# Minibinder designs against a MOSC domain-containing protein

The target was a MOSC domain-containing protein from Campylobacterales.

Target sequence: MKVNKMTKVGIIHALFYSSADGRSAADEMLLDTKGIVKDKHYNQNIQRSVLLTSMHSYVLAEKYDIELPHGVLGENILMDYNPYHLPGGSRLQIGDAVLEISQHCTLCKGLSQVDAKLPKLLKNDRGIFAKVTEPGKIRTGDDVYLLD

Starting binder sequence: GEEEYEKAAQRKLRRFEREEPWIVRVLRRMSPEKRRRYIRTYIETLGLAFEARLERRIEGLSGEERKRKLARIKRVARRLKRRLSEALEKALSQ

A model of the two together, with the target as the first chain:
């Protein structure tokens, strides 16, 4: 991959694994082209390997008096940058890894269990899926760059 | 009134205190520059969320009443952000 420009757009605030027992926070993760190593969704649907969520989603929920523990929206990567406007094919460098945006997360079955208002409130603001195009390690606090 | 906003700020601070040990652990592993950026971003986000919630409660107001309540919300939010920053920096200095 050739990269002509990198614009720093944010940082990783938190990282979460999905497992059979639920979700667990992590300080770092190893990503490869099959997804997040040790994650329940590893090597399943490559286009949906990583769920990116912005702190904007939590701010929006709190605006309507819904205070949510981070991770409860199902995200693997929580960042301060809001990527929901990015078209499919957009690329982000996060730590040592590069991710390519695929599609919005529109399936919200679990969100109604958290709060009945969330499916409608976060219809377009829950998260966006990405695949991993360049392997690498990522850590909480790593910079997020939008690639040209 | 302002007592309501301060009560809301106190709830936010208590929630933050439950997460502080984990946050401090993560921050200690960062470079000083990365740590400062993380703290700034996180505190601003907490303040933004607090303001958004209280501003929604006054969205039906207009004129001088709305202006006065918005100013109080902003003052309380600034104090909240200062308290959060101070608590985090104190914890990091230990």
């Amino acid at each position: 991959m050739k990269v002509n420009k990198m614009t720093k757009v944010g940082i990783i605030h938190a990282l979460f694994y999905s497992s059979a027992d639920g979700r667990s926070a992590a300080d770092e993760m190893l990503l490869d082209t099959k997804g997040i190593v040790k994650d329940k969704h590893y090597n399943q649907n490559i286009q949906r390997s990583v769920l990116l969520t912005s702190m904007h989603s939590y701010v929006l929920a709190e605006k309507y008096d819904i205070e949510l523990p981070h991770g409860v929206l199902g995200e693997n990567i929580l960042m301060d940058y809001n990527p929901y406007h990015l078209p499919g094919g957009s690329r982000l460098q996060i730590g040592d890894a590069v991710l390519e945006i695929s599609q919005h997360c529109t399936l919200c079955k679990g969100l109604s269990q958290v709060d009945a208002k969330l499916p409608k409130l976060l219809k377009n603001d829950r998260g966006i899926f990405a695949k991993v195009t360049e392997p690498g390690k990522i850590r909480t606090g790593d910079d997020v760059y939008l690639l040209d | 009134g302002e007592e309501e906003y301060e009560k809301a700020a106190q709830r936010k601070l208590r929630r933050f205190e439950r997460e502080e040990p984990w946050i401090v652990r993560v921050l200690r592993r960062m470079s000083p520059e990365k740590r400062r950026r993380y703290i700034r971003t996180y505190i601003e986000t907490l303040g933004l969320a607090f303001e958004a919630r209280l501003e929604r409660r006054i969205e039906g107001l207009s004129g001088e009443e709305r202006k006065r309540k918005l100013a109080r919300i902003k003052r309380v939010a600034r104090r909240l952000k200062r308290r959060l920053s101070e608590a985090l920096e104190k914890a990091l200095s230990q």

All structures and binding outcomes here came from computational prediction, and none was measured.

## Design 1: R15E and Y38R

With R15E and Y38R, the binder ranked far lower than the starting baseline. Arg15, in its first helix, had formed a salt bridge with target Glu67. Tyr38, in its second, had rested against target Ile11, His13 and Thr140 and hydrogen-bonded to His13. No reliable pose emerged, perhaps because of charge repulsion, the missing ring, or both.

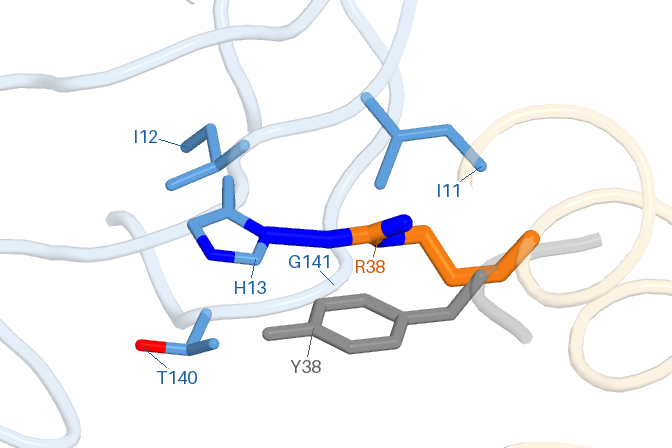
Y38R beside target Ile11, His13 and Thr140, with the old side chain gray, the new one orange and target residues blue. Only one of the repeated predictions is pictured each time, with dashes for its possible hydrogen bonds; the text goes by what most predictions agree on, which may be fewer bonds.

## Design 2: K34R and A49L

K34R and A49L, both in the second helix, underperformed badly in silico. Binder Lys34 had paired with target Asp142, and Ala49 had sat against the target's helical residues Val59 and Glu62. The model could not place this variant confidently. Arginine kept the charge, so crowding by leucine seemed the likelier cause.

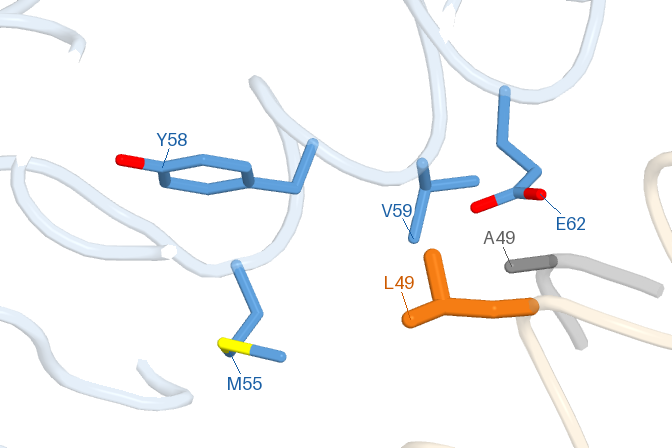
A49L near target Met55, Val59 and Glu62.

## Design 3: R15H and A49L

Pairing R15H with A49L gave a much weaker expected binder, again without a dependable pose. Histidine, shorter and mostly neutral, was a poor substitute in the salt bridge to target Glu67. The recurrence of A49L nevertheless added to the suspicion that binder position 49 had little room.

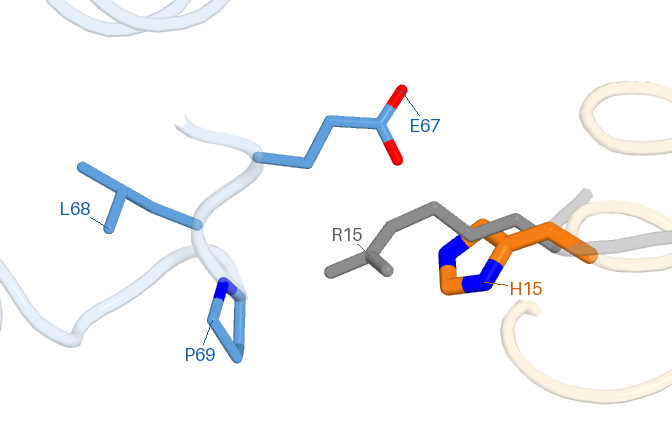
R15H, overlaid on the baseline pose, near target Glu67 and Pro69.

## Design 4: Y38N and R53A

Y38N with R53A ranked far below the baseline. The binder gave up its ring against the target's Ile11 and His13, along with the second-helix arginine that had bridged to target Glu62 and Glu67. The pose became uncertain, and either loss could have been responsible.

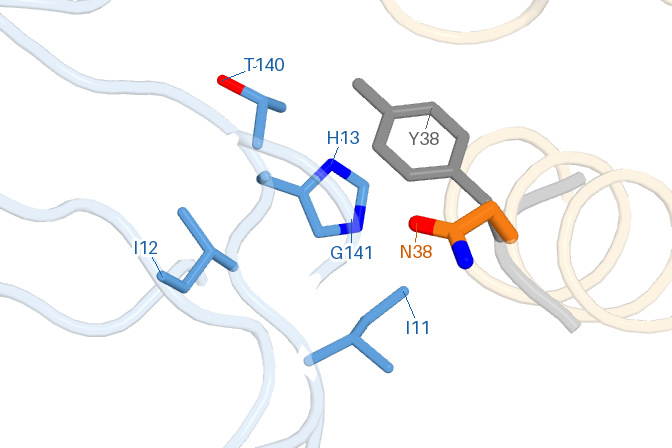
Y38N near target Ile11, His13 and Thr140.

## Design 5: R37V and R53Y

The binder carrying R37V and R53Y was expected to be far weaker. Arg37, in its second helix, had paired with target Asp143 while lying near the like-charged Lys8; valine only grazed target Lys8 and Ile11. Tyr53 leaned on target Asp65 but could not replace arginine's salt bridges. Binder Arg56 also lost its bridge to Asp65, though Arg15 gained one to target Glu62. Poorer charge pairing with this acidic patch probably contributed.

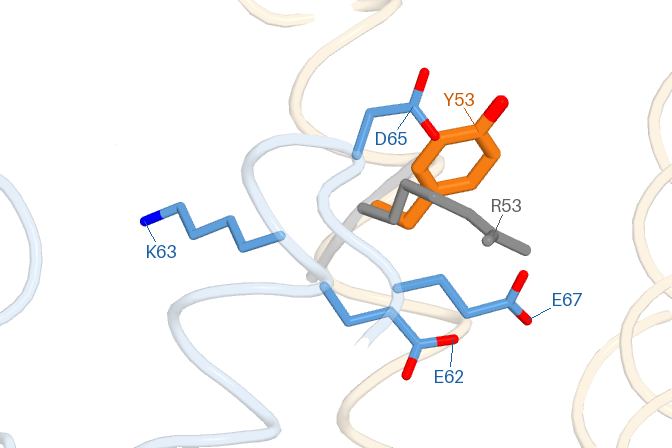
R53Y among target Glu62, Asp65 and Glu67.

## Design 6: M30Q and Y38Q

M30Q and Y38Q sent the design much lower in the ranking. In the binder's loop, Met30 had covered target Thr140 and Gly141, whereas glutamine reached only Gly141. Gln38 kept target Ile11 but lost His13 and Thr140, and binder Lys34 parted from target Asp142. Flexible amides apparently covered this surface less well than methionine and a ring.

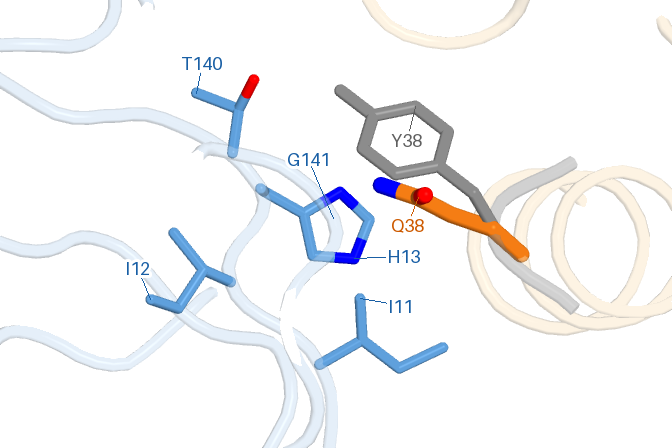
Y38Q beside target Ile11, His13 and Thr140.

## Design 7: W22R and T41S

W22R with T41S outperformed the baseline in silico. In the second helix, Thr41 had simply rested on target Asp80, while the smaller serine hydrogen-bonded to both Asp80 and His13. First-helix position 22 only brushed the target with either side chain, and binder Tyr42 lost contact with target Met55. The new hydrogen bonds offered a plausible explanation, though neither mutation was tested alone. Both entered the baseline.

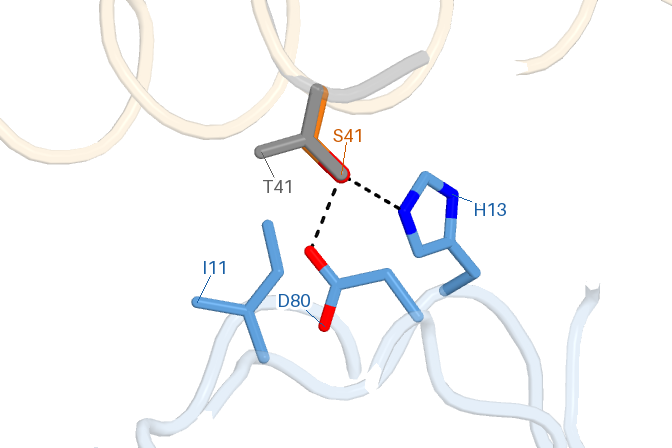
T41S near target Ile11, His13 and Asp80.

## Design 8: R15M and R56H

R15M and R56H left the ranking about level, and the baseline stayed. Binder Met15 still lay against target Glu67, without a salt bridge. In the second helix, Arg56 had touched target Lys63 and Tyr64, hydrogen-bonded to the Lys63 backbone and paired with Asp65. Histidine kept only the packing, suggesting that these polar links were dispensable.

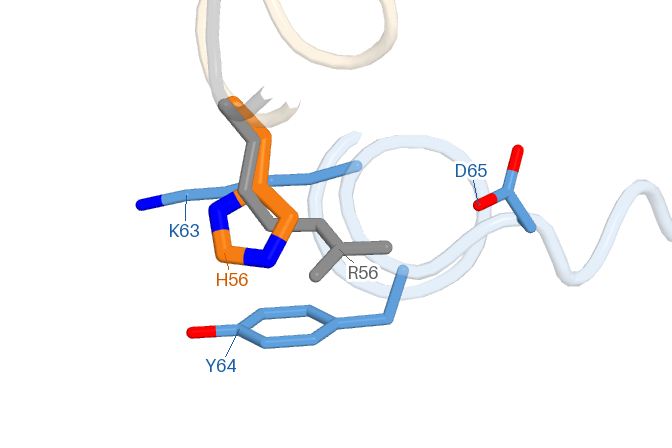
R56H beside target Lys63, Tyr64 and Asp65.

## Design 9: S41I and R56Q

Combining S41I and R56Q made little difference to predicted binding, and neither was kept. Binder Ile41 traded serine's hydrogen bonds for packing against target Ile11 and Asp80, while Gln56 retained only the packing on target Lys63 and Tyr64. Binder Arg37 gained contact with Ile11, and Tyr38 added a hydrogen bond to target His13. These gains may have offset the losses.

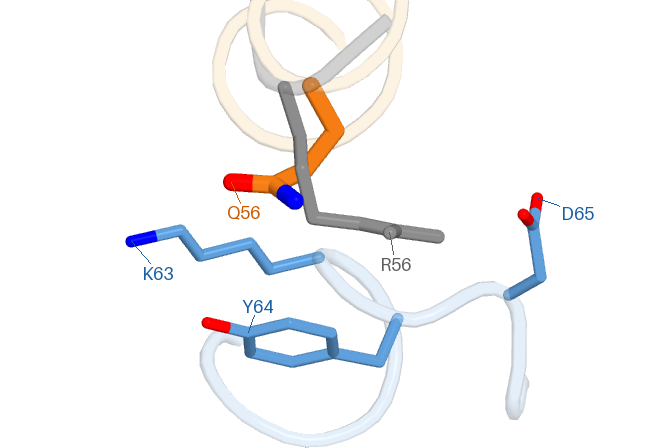
R56Q near target Lys63, Tyr64 and Asp65.

## Design 10: R37E and L46Q

R37E and L46Q produced a binder expected to be stronger. Unlike arginine, Glu37 formed a salt bridge with Lys8 on a target strand, and it also packed against Ile11, although it now lay near the like-charged Asp143. Binder Lys34 switched from target Asp142 to Asp143 and hydrogen-bonded to the Gly141 backbone, while itself nearing Lys8. Binder Tyr42 lost its packing on target His13, and Arg53 its packing on target Asp65.

In the second helix, Gln46 just grazed target Met55, where leucine had made no lasting contact. The rearranged charge pairs therefore seemed the likelier source of the gain. Both mutations were carried forward.

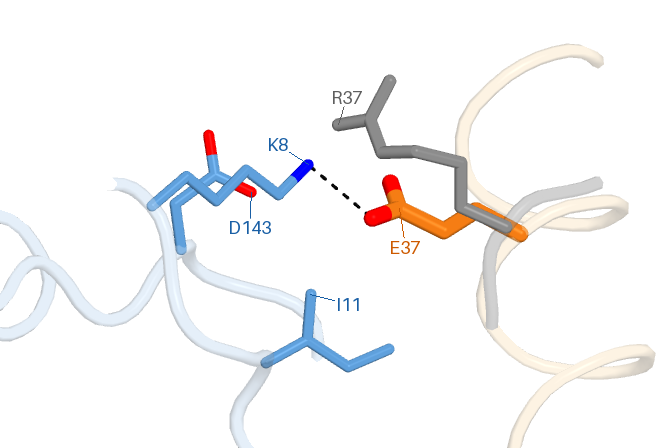
R37E among target Lys8, Ile11 and Asp143.

## Design 11: K34R and E37W

K34R with E37W ranked lower than the new baseline. Binder Arg34 paired with target Asp142, abandoning Asp143 and Gly141. Trp37 scarcely reached target Lys8 and Ile11 and had no charge to offer. Undoing both salt bridges likely outweighed the packing that binder Met30 and Tyr42 regained.

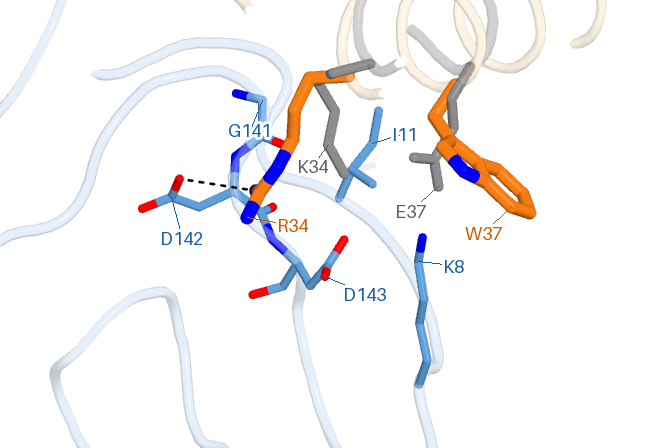
K34R and E37W near target Lys8, Ile11, Gly141, Asp142 and Asp143.

## Design 12: L48I and A52V

L48I and A52V, in the second helix, performed on a par with the baseline in silico and were not adopted. Like their predecessors, binder Ile48 skimmed target Val59 and Val52 rested on target Lys63. Binder Arg53 added packing against target Asp65. There appeared to be room for these modest hydrophobic changes.

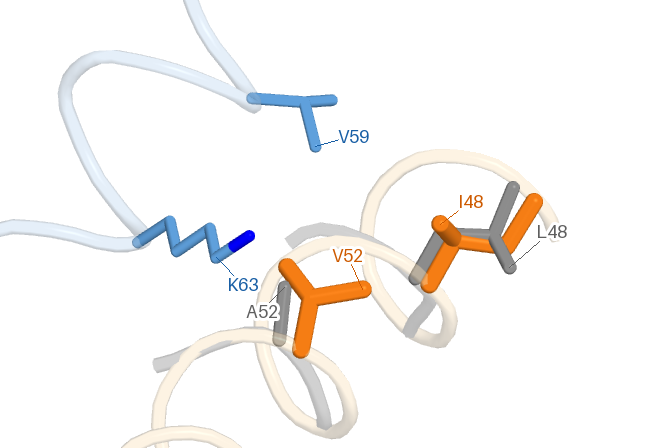
L48I and A52V beside target Val59 and Lys63.

## Design 13: S41E and R56K

The S41E and R56K design underperformed in silico. Binder Glu41 lost serine's hydrogen bonds and put a negative charge beside target Asp80. Lys56 kept only the packing on target Lys63 and Tyr64. Since histidine and glutamine had done the same without an evident penalty, repulsion at position 41 was the more probable cause.

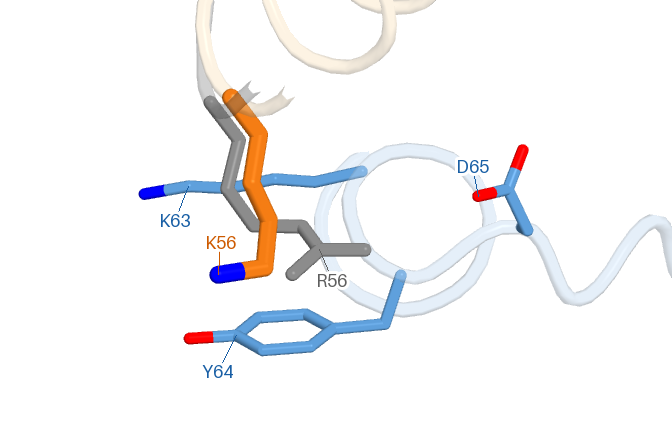
R56K near target Lys63, Tyr64 and Asp65.

## Design 14: R15T and R56Q

With R15T and R56Q, the ranking hardly moved, so the baseline stood. Binder Thr15 stayed against target Glu67, replacing the salt bridge with a hydrogen bond. Gln56 held only target Lys63, and binder Arg57 lost its bridge to target Asp65. These salt bridges again appeared to contribute little.

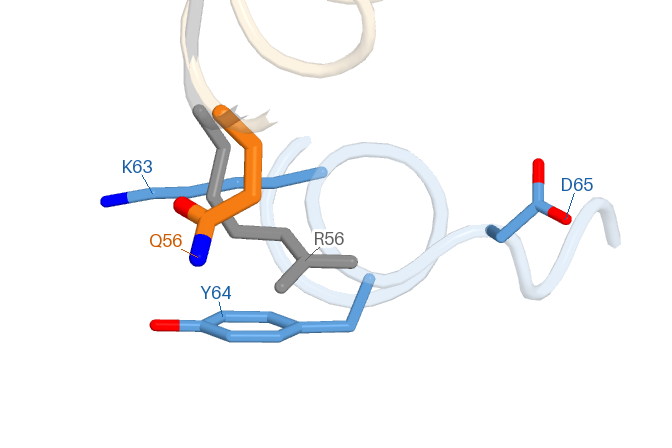
R56Q beside target Lys63, Tyr64 and Asp65.

## Design 15: K34L and Q46E

Expected binding was far weaker after K34L and Q46E. Binder Leu34 could form neither lysine's salt bridge to target Asp143 nor its hydrogen bond to Gly141, and made only glancing contact with them. Glu46, previously a neutral residue near target Met55, brought a like charge close to target Glu62. Either change could have caused the drop.

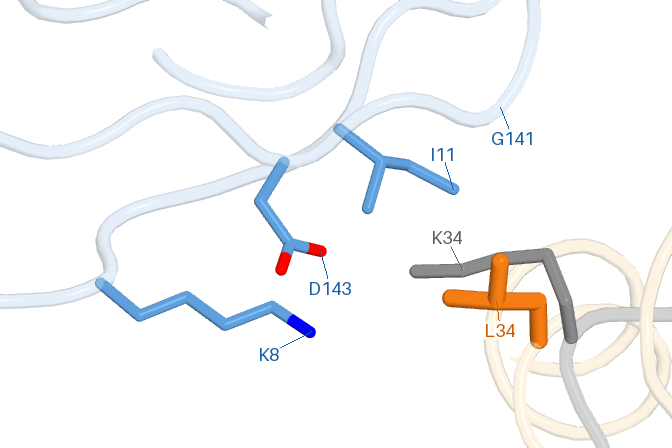
K34L near target Lys8, Gly141 and Asp143.

## Design 16: R22N and Y38F

R22N plus Y38F ranked about even with the baseline, which was retained. Binder Arg22 had by now settled against target Ala25, but asparagine made no persistent contact. Phe38 lost target Thr140 and the hydrogen bond to the His13 backbone, yet still packed against Ile11 and His13. The ring thus seemed to matter more than the hydroxyl.

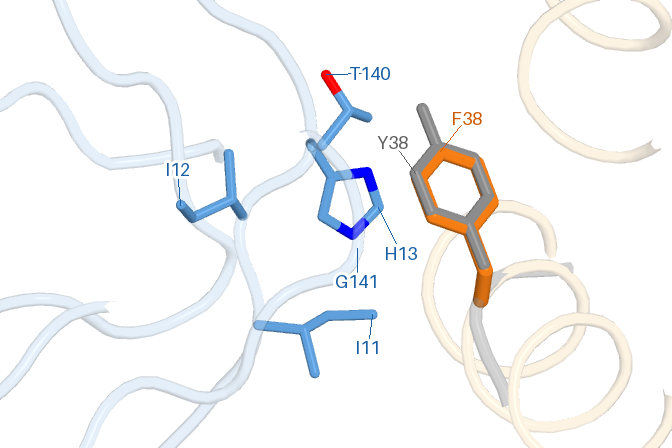
Y38F beside target Ile11, His13 and Thr140.

## Design 17: E19Y and A49T

E19Y and A49T underperformed by a wide margin in silico. In the first helix, Glu19 had hydrogen-bonded to the backbone of target His70, whereas tyrosine merely brushed Pro69. Binder Thr49 kept target Glu62 but lost Val59. This fitted a tight space at position 49, although the lost hydrogen bond could also have mattered.

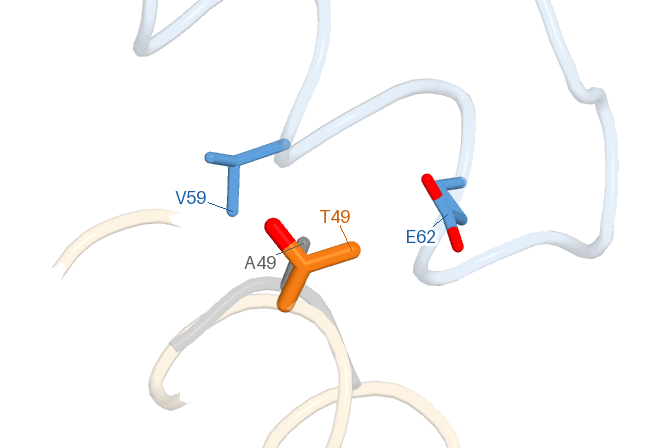
A49T near target Val59 and Glu62.

## The best design and what the target favored

Design 10 was the best overall, carrying W22R, R37E, T41S and L46Q. It ranked higher than the starting binder, with a confidently predicted interface.

Final binder sequence: GEEEYEKAAQRKLRRFEREEPRIVRVLRRMSPEKRREYIRSYIETQGLAFEARLERRIEGLSGEERKRKLARIKRVARRLKRRLSEALEKALSQ

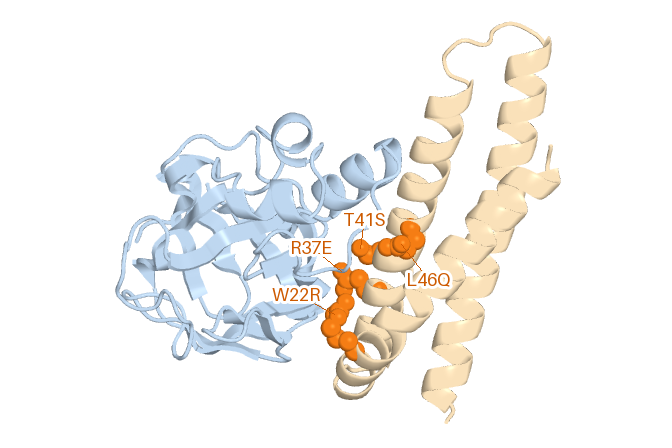
The final complex, with the target pale blue, the binder pale orange and the mutated side chains as orange spheres.

Mutations always came in pairs, so preferences at single positions remained inferences. The predictions favored an interface carried mainly by the binder's second helix. They pointed to an aromatic ring at position 38 against target Ile11 and His13, alanine at 49 against target Val59 and Glu62, and arginine at 53 facing target Glu62, Asp65 and Glu67. Binder Lys34 and Glu37 suited the opposite charges of target Asp143 and Lys8. Serine fitted position 41 beside target His13 and Asp80, with isoleucine also tolerated. Binder positions 15, 22, 48, 52 and 56 accepted some variation.

The predictions argued against larger side chains at binder position 49, losing the ring at 38 or the positive charge at 34 or 53, and placing acids at 41 or 46, near target Asp80 and Glu62. More tentatively, they favored keeping binder Glu19 and Met30.